# Nanobody variants against a Marinobacterium aldehyde dehydrogenase family protein

The target is an aldehyde dehydrogenase family protein from Marinobacterium.

Target sequence, possibly a single domain: MHTTVTLDIQATAIWEAWNRRGFADRCQLLGPILEQLPAHAEAAATVRLAKQLLQDAAALEPVIALPGPTGESNELYLTGRGVVLVLGNEQSTHSLITCQLLAALACGNAVALHWPEQAEWSSALVDACHQSGVPKGALVLSEATSSKDLLQTPDLRLVISSGTPEHIIALNRTLAAQDGVLIQLVAETDTTNCPQLVSPDFLLRLVTEKTRTINTTAVGGNATLLELGSSAV

Starting nanobody, numbered sequentially rather than by an antibody scheme: DVQLVESGGGLVQAGGSLRLSCAASGFTYPSLLDYWGRQAPGKGREWVSGIGFRGETKGYAKSVKGRFTISRDNAKNTLYLQMNNLKPEDTALYYCARVTYRSVRKMYWGQGTQVTVSS

Co-folded model of the target and the binder:
Amino acid sequence: MHTTVTLDIQATAIWEAWNRRGFADRCQLLGPILEQLPAHAEAAATVRLAKQLLQDAAALEPVIALPGPTGESNELYLTGRGVVLVLGNEQSTHSLITCQLLAALACGNAVALHWPEQAEWSSALVDACHQSGVPKGALVLSEATSSKDLLQTPDLRLVISSGTPEHIIALNRTLAAQDGVLIQLVAETDTTNCPQLVSPDFLLRLVTEKTRTINTTAVGGNATLLELGSSAV
Amino acid sequence: DVQLVESGGGLVQAGGSLRLSCAASGFTYPSLLDYWGRQAPGKGREWVSGIGFRGETKGYAKSVKGRFTISRDNAKNTLYLQMNNLKPEDTALYYCARVTYRSVRKMYWGQGTQVTVSS
């Protein structure tokens, strides 16, 4: 069986469009999926966790002013990282995989899901996402027979995985040994309590910072900072 | 209880240097962006510098660019402002601020540390 997962130029264009929708728009699109999740034992907990993640992701959308030259407003905003691989294994739960996948999508990433131990369930989840409007190029179910081939995916930026500490150490060594940009690893070694998933900084590991400059000659240099302070509620 | 506590202010001669620190404690939400601001006697408040959560994205007011450097140490949960080539015009109360997220954004403020630059 063919084992390569490829995100090509067309998938890149779809990813960029998905990323440009913004956090709030993506979260509004993703929210209805929670009512159509494939059956699993902890579905109510999954919905609670995913709702919180989507609410938090939507809060990442507003821009933040940075100090800069007079006559300009410099804005910091957040975007997806690019291509993300979500790896399941026999220790992964439906709740963990669902939350990891939805968080990565909400943050504007293209996601490849690999969970051969739960192939039918995974297919149903991916189908539900596509039926809700997630573009086919923004979410792909892996056909690979092993995860090792997927680590060679072009433009891969982040791996989200779970497993024993030994598995995670080996995976990190594999990623670090590859040529090119270091691929980040977000891992759960405690799939019961999921300390990474529930960490306040989880979503920030799924995004990157960008800046842009807006001419503010008509309004003055620090007006944006004052307005941001008053609107933080 | 969240706190932002500044330190490192004092009296310095023009041309001198000073390093301000802002210790953050009690925060349960991550910072999206931290700031240094200042208020000179009889003047309005102005933002001096800002730094994003990764420590990579930085901004500076024109009056301090090239002389001041913002940084952060996430392990110590501390924000810094290195101030070089200080001028009497830099005399102000310097304070830090933090924007957090989760559901809604909130902004928190420190009480400030005085910097006085003598000619």
């Amino acid at each position: 069986m063919h084992t390569t997962v490829t995100l090509d130029i067309q998938a890149t264009a779809i990813w960029e469009a998905w990323n440009r929708r913004g956090f709030a728009d993506r979260c509004q699109l993703l929210g209805p999926i929670l009512e159509q999740l494939p059956a699993h034992a902890e579905a109510a907990a999954t919905v609670r966790l995913a709702k919180q993640l989507l609410q938090d992701a939507a809060a990442l959308e507003p821009v933040i002013a940075l100090p800069g030259p007079t006559g300009e407003s410099n804005e910091l905003y957040l975007t997806g990282r690019g291509v993300v691989l979500v790896l399941g294994n026999e220790q992964s739960t439906h709740s963990l995989i669902t939350c990891q996948l939805l968080a990565a999508l909400a943050c504007g990433n293209a996601v490849a899901l690999h969970w051969p131990e739960q192939a039918e369930w995974s297919s149903a989840l991916v189908d539900a996402c596509h039926q809700s409007g997630v573009p086919k190029g923004a979410l792909v179910l892996s056909e690979a027979t092993s995860s090792k081939d997927l680590l060679q995916t072009p433009d891969l930026r982040l791996v989200i995985s779970s497993g024993t500490p030994e598995h995670i150490i080996a995976l990190n060594r594999t990623l670090a040994a590859q040529d090119g940009v270091l691929i980040q690893l977000v891992a759960e070694t405690d799939t019961t309590n999921c300390p990474q998933l529930v960490s306040p900084d989880f979503l920030l590991r799924l995004v990157t910072e960008k800046t842009r400059t807006i001419n503010t000659t008509a309004v003055g240099g620090n007006a944006t900072l004052l307005e941001l302070g008053s609107s933080a509620v | 209880d969240v706190q932002l506590v500044e330190s490192g202010g004092g009296l310095v001669q023009a041309g001198g240097s000073l390093r301000l620190s802002c210790a953050a404690s009690g925060f349960t939400y991550p910072s999206l962006l931290d700031y240094w601001g200042r208020q000179a006697p009889g003047k309005g408040r102005e933002w001096v510098s800002g730094i994003g959560f990764r420590g990579e994205t930085k901004g500076y007011a024109k009056s301090v660019k090239g002389r001041f450097t913002i940084s952060r140490d996430n392990a110590k949960n501390t924000l810094y402002l290195q101030m070089n080539n200080l001028k009497p015009e830099d005399t102000a109360l310097y304070y830090c601020a933090r924007v957090t997220y989760r559901s809604v954004r909130k902004m928190y403020w420190g009480q400030g540390t005085q910097v006085t630059v003598s000619s």

All structures and binding effects here are computed predictions, not experimental measurements.

1. Say we engineer Y101N into the binder's CDR3: is the prediction a gain, a loss, or no real change in binding? A loss, so the starting design remains the incumbent. Y101 lies against target D56, L60 and L204 and hydrogen-bonds to the backbone of target P200. The variant cannot be placed reliably, but asparagine is probably too short and polar to cover the same surface.

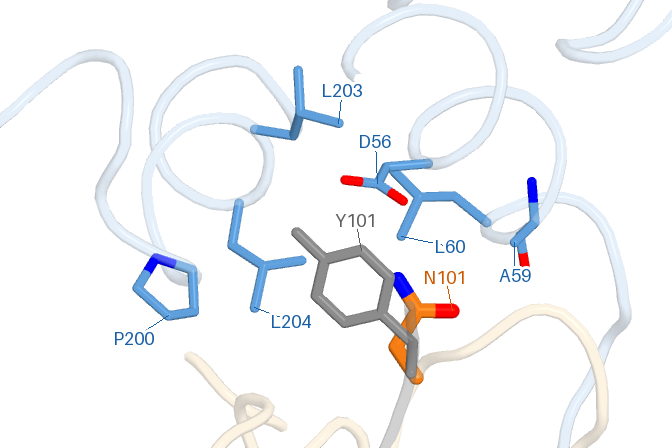
Y101N is shown near target D56, L60, P200 and L204, with the old side chain gray, the new one orange and target residues blue. Throughout, dashed lines are the polar contacts of just the one model drawn; the description keeps to bonds found in a majority of the models.

2. Could you tell me whether G50D, in CDR2, improves the binder's affinity? No, predicted affinity drops sharply, and G50 stays. The glycine only grazes target L66 and P67, and the variant has no dependable binding geometry. Aspartate plausibly forces bulk and charge into a tight, nonpolar spot.

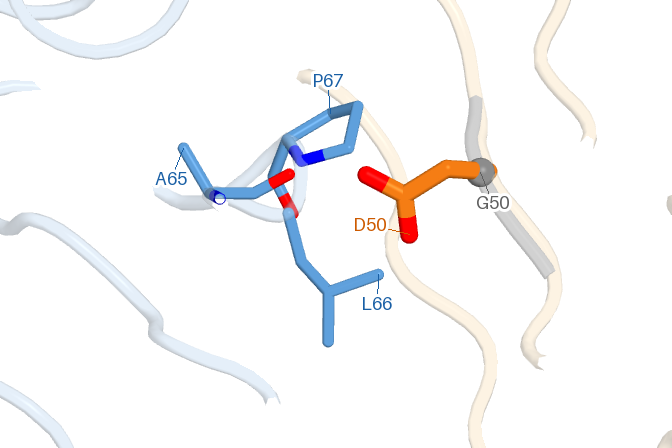
G50D is shown by target A65, L66 and P67, with the variant laid onto the incumbent's pose.

3. Does F53N, in CDR2, bring about stronger binding than the incumbent's? Yes, stronger binding is predicted, and F53N is carried forward. Binder F53 rests on target L78, L204 and E209, while N53 keeps only the hydrogen bond from its backbone to E209. Elsewhere, binder Y101 gains a hydrogen bond to the backbone of target D56, and binder L33, R54 and T57 each lose some packing. The contacts do not clearly explain the gain, but the ring appears dispensable.

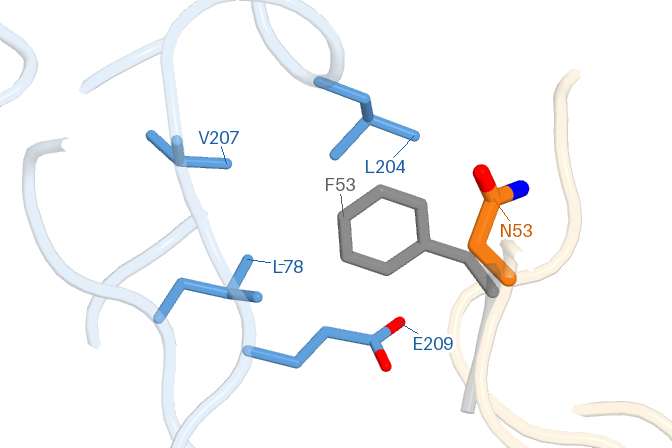
F53N is shown with target L78, L204, V207 and E209.

4. Does R102Q, in CDR3, leave the binder's affinity intact? Yes, predicted affinity is essentially intact, and the incumbent keeps R102. Either side chain merely brushes target A59, which suggests that the charge matters little here. Binder R105 gains a hydrogen bond to the target backbone at L60, while binder Y101 loses its own at D56.

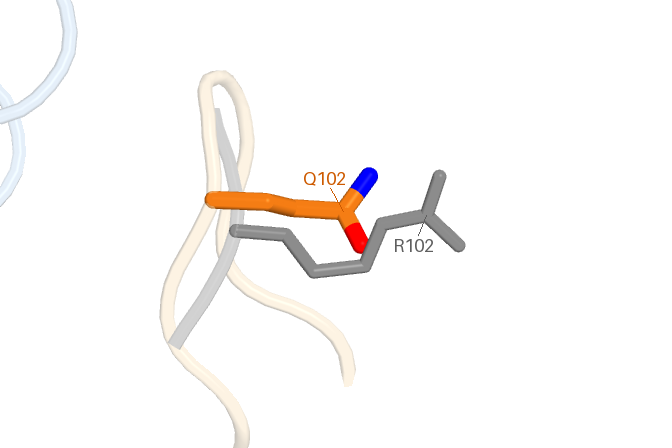
R102Q is shown with no target residue near enough to draw.

5. What happens to affinity when Y101W is introduced into the binder? Predicted affinity falls steeply, so Y101 stays. In the incumbent, the tyrosine sits against target D56 and L60 and hydrogen-bonds to the D56 backbone. The variant's contacts are uncertain. Since asparagine also does worse, the site seems to suit tyrosine's size and hydroxyl, and an aromatic ring alone is not enough.

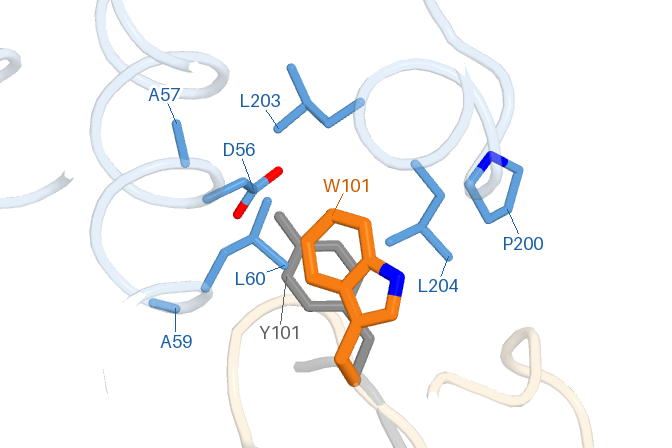
Y101W is shown among target D56, L60, P200 and L204.

6. Say we put E56S into the binder's CDR2: gain, loss, or no real change? No real change is predicted, and the substitution is not kept. Binder E56 has no lasting contact with the target, and serine only skims target E209. Binder Y101 picks up packing on target L204 but loses its hydrogen bond to target D56, and binder P30 loses packing on target D201. The position looks peripheral.

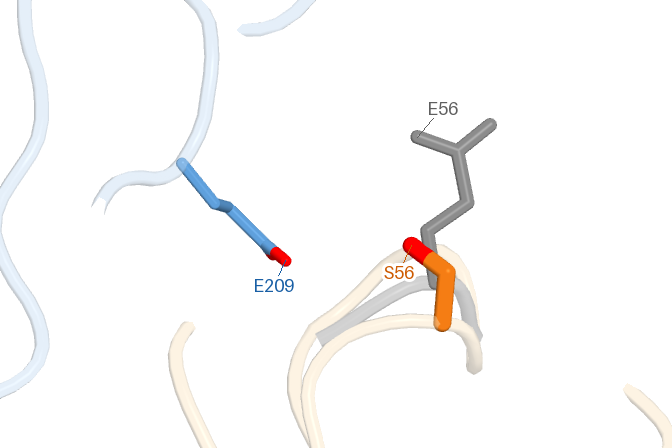
E56S is shown beside target E209.

7. Can you say whether T57L, in CDR2, improves affinity for the target? No, computed affinity drops a long way, and T57 is retained. The threonine nestles against target L76 and E209 and hydrogen-bonds to the latter. No trustworthy pose emerges with leucine, which lacks a hydroxyl and may be too bulky for this partly polar site.

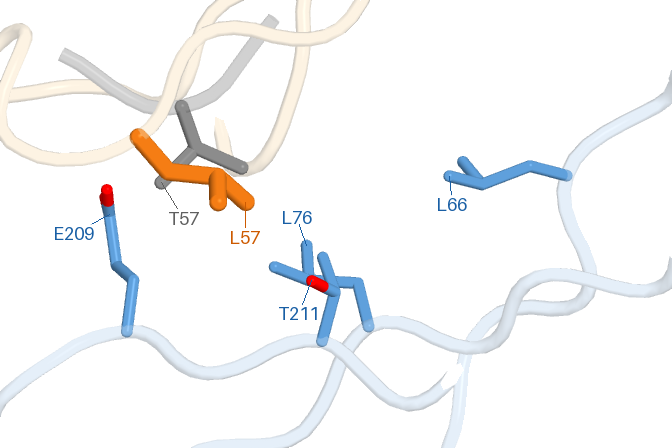
T57L is shown with target L66, L76, E209 and T211.

8. Does K58F, in CDR2, make binding stronger than the incumbent's? No, modelled binding weakens greatly, so K58 stays. The lysine makes only glancing contact with target L66, and the variant cannot be positioned with confidence. So light a contact does not explain so large a loss.

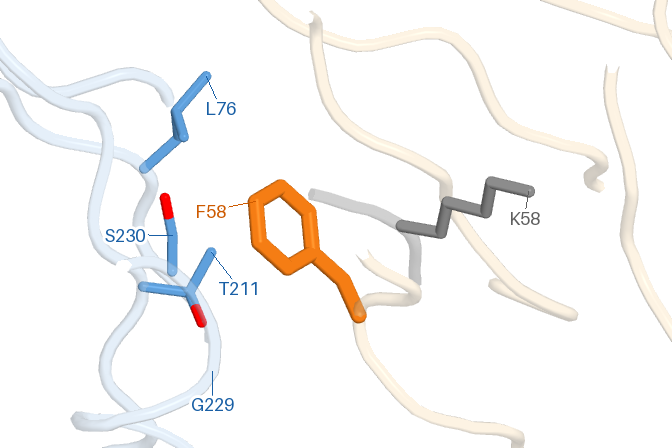
K58F is shown near target L76, T211, G229 and S230.

9. Does K106W, in CDR3, leave the binder's affinity intact? No, predicted affinity drops heavily, and the incumbent stands. Binder K106 leans on target A232, near the end of the target sequence. Where the variant sits is unclear, but a broad, rigid ring may not fit where a flexible, charged chain does.

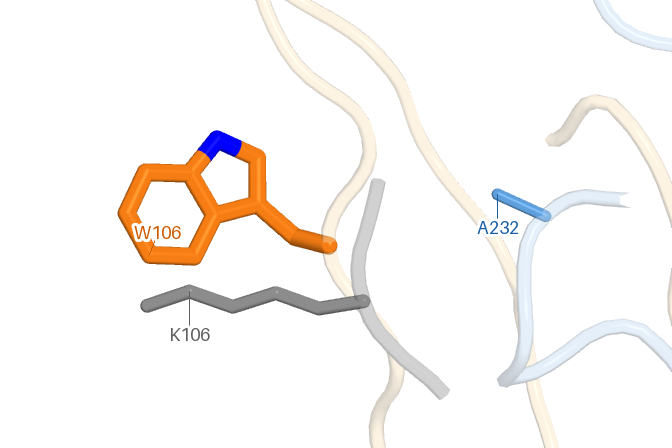
K106W is shown next to target A232.

10. What happens to affinity when L33V is introduced into the binder's CDR1? Predicted affinity rises, and L33V/F53N becomes the incumbent. Leucine contacts target I64 and L66, whereas valine contacts only I64. The shorter, β-branched side chain may sit more comfortably against this hydrophobic loop, though the contacts alone do not account for the improvement.

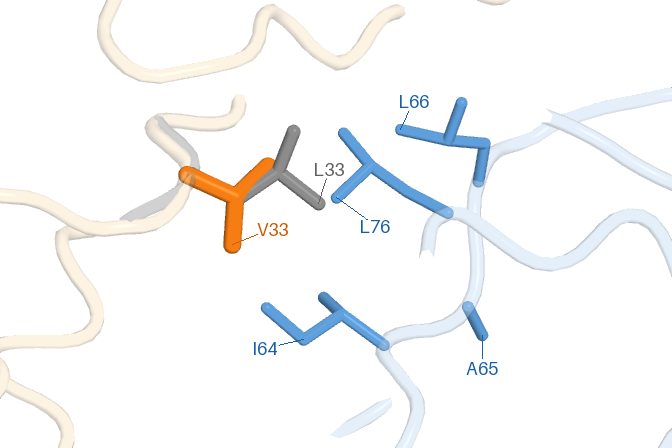
L33V is shown with target I64, A65, L66 and L76.

11. Say we engineer Y101R into the binder: does binding gain, lose, or stay much the same? A large loss is predicted, and Y101 stays. The tyrosine covers target D56, L60 and L204 and bonds to the D56 backbone, while arginine gives no reliable pose. A charged group is probably a poor partner for the leucines. Together with asparagine and tryptophan, this points to a specific fit for tyrosine.

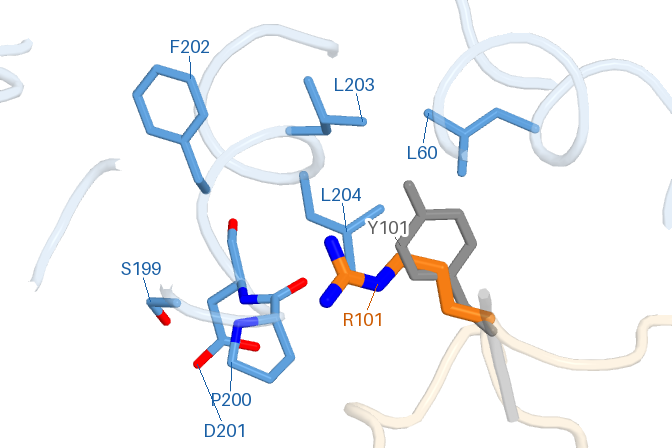
Y101R is shown near target L60, P200, D201 and L204, with the variant laid onto the incumbent's pose.

12. Would you tell me whether Y35H, in CDR1, improves the binder's affinity? No, affinity is predicted to drop sharply, so Y35 is kept. It hydrogen-bonds to the backbone of target A65 and lies against target P67. The variant's placement is uncertain, but the shorter histidine probably cannot both reach that backbone and cover the proline ring.

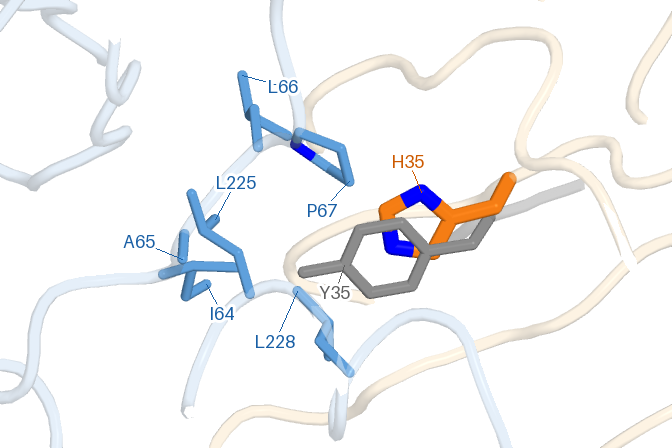
Y35H is shown with target I64, A65, L66, P67, L225 and L228.

13. Does G52K, in CDR2, bring about stronger binding than the incumbent's? No, computed binding is far weaker, and G52 remains. The glycine sits just within reach of target L76 and E209, and the variant finds no convincing pose. Lysine might seem a natural partner for E209, but there may be no room for a side chain, or the loop may need glycine's backbone freedom.

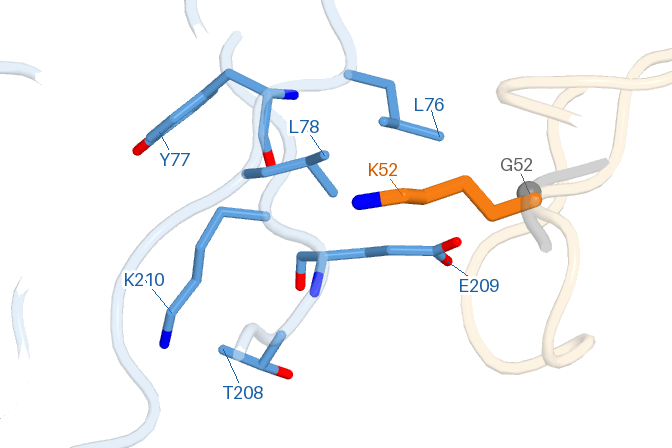
G52K is shown by target L76, L78, E209 and K210, with the variant laid onto the incumbent's pose.

14. Does R54S, in CDR2, leave the binder's affinity intact? No, predicted affinity actually increases, and L33V/F53N/R54S becomes the incumbent. Binder R54 holds a positive charge close to target R81. Serine keeps the backbone hydrogen bond to target E209 and also bonds to it through its side chain, while binder S103 gains a hydrogen bond to target D56. Relief of repulsion and the added bonding probably both help.

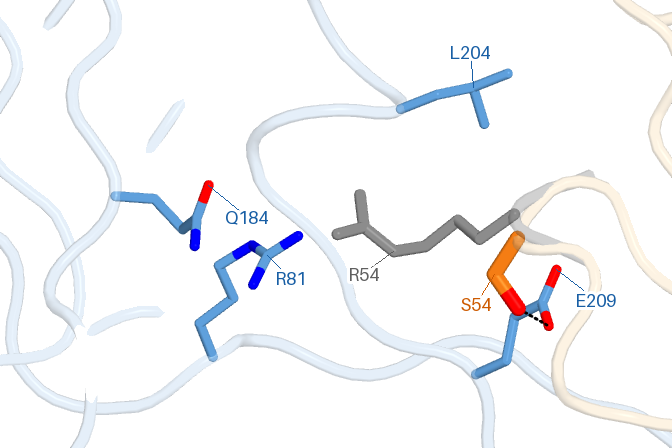
R54S is shown with target R81, Q184, L204 and E209.

15. What happens to affinity when K106R is introduced into the binder? Predicted affinity holds steady, and the incumbent keeps K106. The lysine now only brushes target V233, and arginine touches target A232 just as lightly. One long, positive side chain apparently stands in for the other.

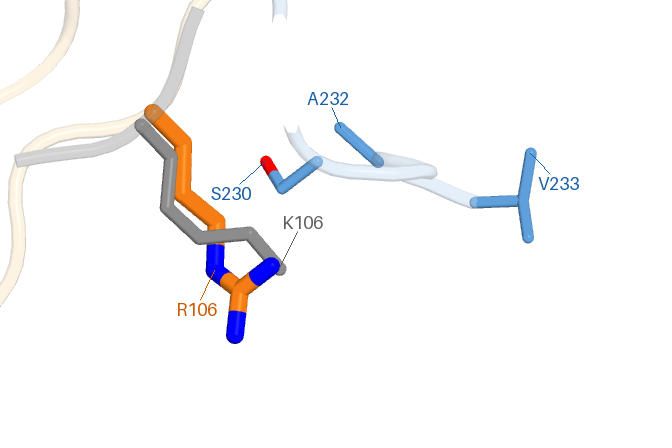
K106R is shown near target S230, A232 and V233.

16. Say we build K106G into the binder: gain, loss, or no real change? A loss is predicted, so K106 stays. Glycine gives up the faint contact with target V233. Binder S103 loses its bond to target D56, and binder R105 loses its bond and packing at target P62, although binder N53 and Y101 gain contacts with target L204 and P200, respectively. Glycine may loosen CDR3. Given the tryptophan and arginine results, a flexible, positive side chain seems to suit this position.

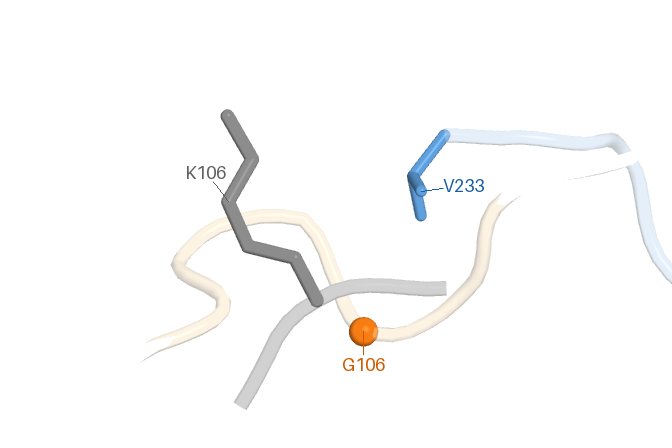
K106G is shown by target V233, with the incumbent laid onto the variant's pose.

The best design overall is L33V/F53N/R54S. It is predicted to bind far better than the starting design, with moderate confidence in its modelled interface.

Its sequence: DVQLVESGGGLVQAGGSLRLSCAASGFTYPSLVDYWGRQAPGKGREWVSGIGNSGETKGYAKSVKGRFTISRDNAKNTLYLQMNNLKPEDTALYYCARVTYRSVRKMYWGQGTQVTVSS

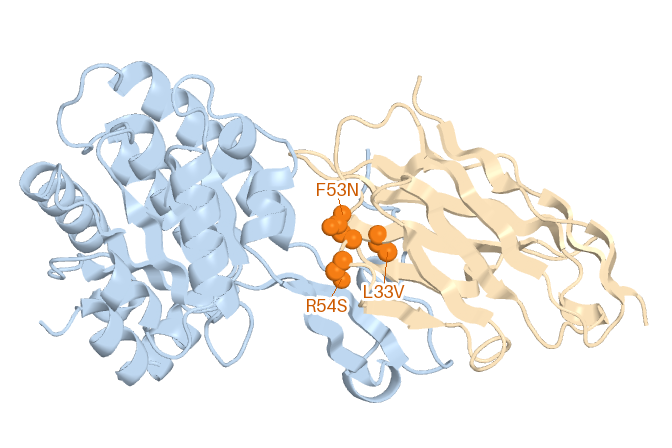
The whole complex is shown with the target pale blue, the binder pale orange and the side chains from L33V/F53N/R54S as orange spheres.

The predictions favor a binder that engages three parts of this target. Along the target loop from P62 to P67, binder L32 and V33 supply aliphatic packing on I64, while binder Y35, Y60 and R105 hydrogen-bond to the loop's backbone. At the target strands, E209 takes hydrogen bonds from the backbones of binder N53 and S54 and from the small hydroxyl side chains of S54 and T57. On the target helices, binder Y101 spans D56, L60 and L204, with binder P30 and S103 adding contacts nearby. The roles of binder P30, L32, Y60, S103 and R105 rest on modelled contacts alone, since none is substituted.

In the binder, the predictions prefer valine to leucine at 33, asparagine to phenylalanine at 53 and serine to arginine at 54. They favor keeping tyrosine at 35 and 101, threonine at 57, lysine at 58 and lysine or arginine at 106, while 56 and 102 tolerate the neutral polar replacements tried. They argue against positive charge near target R81, charged side chains in place of binder G50 or G52, and bulky hydrophobic groups at binder positions 57, 58 and 106. Even a residue that hardly meets the target can be costly to replace.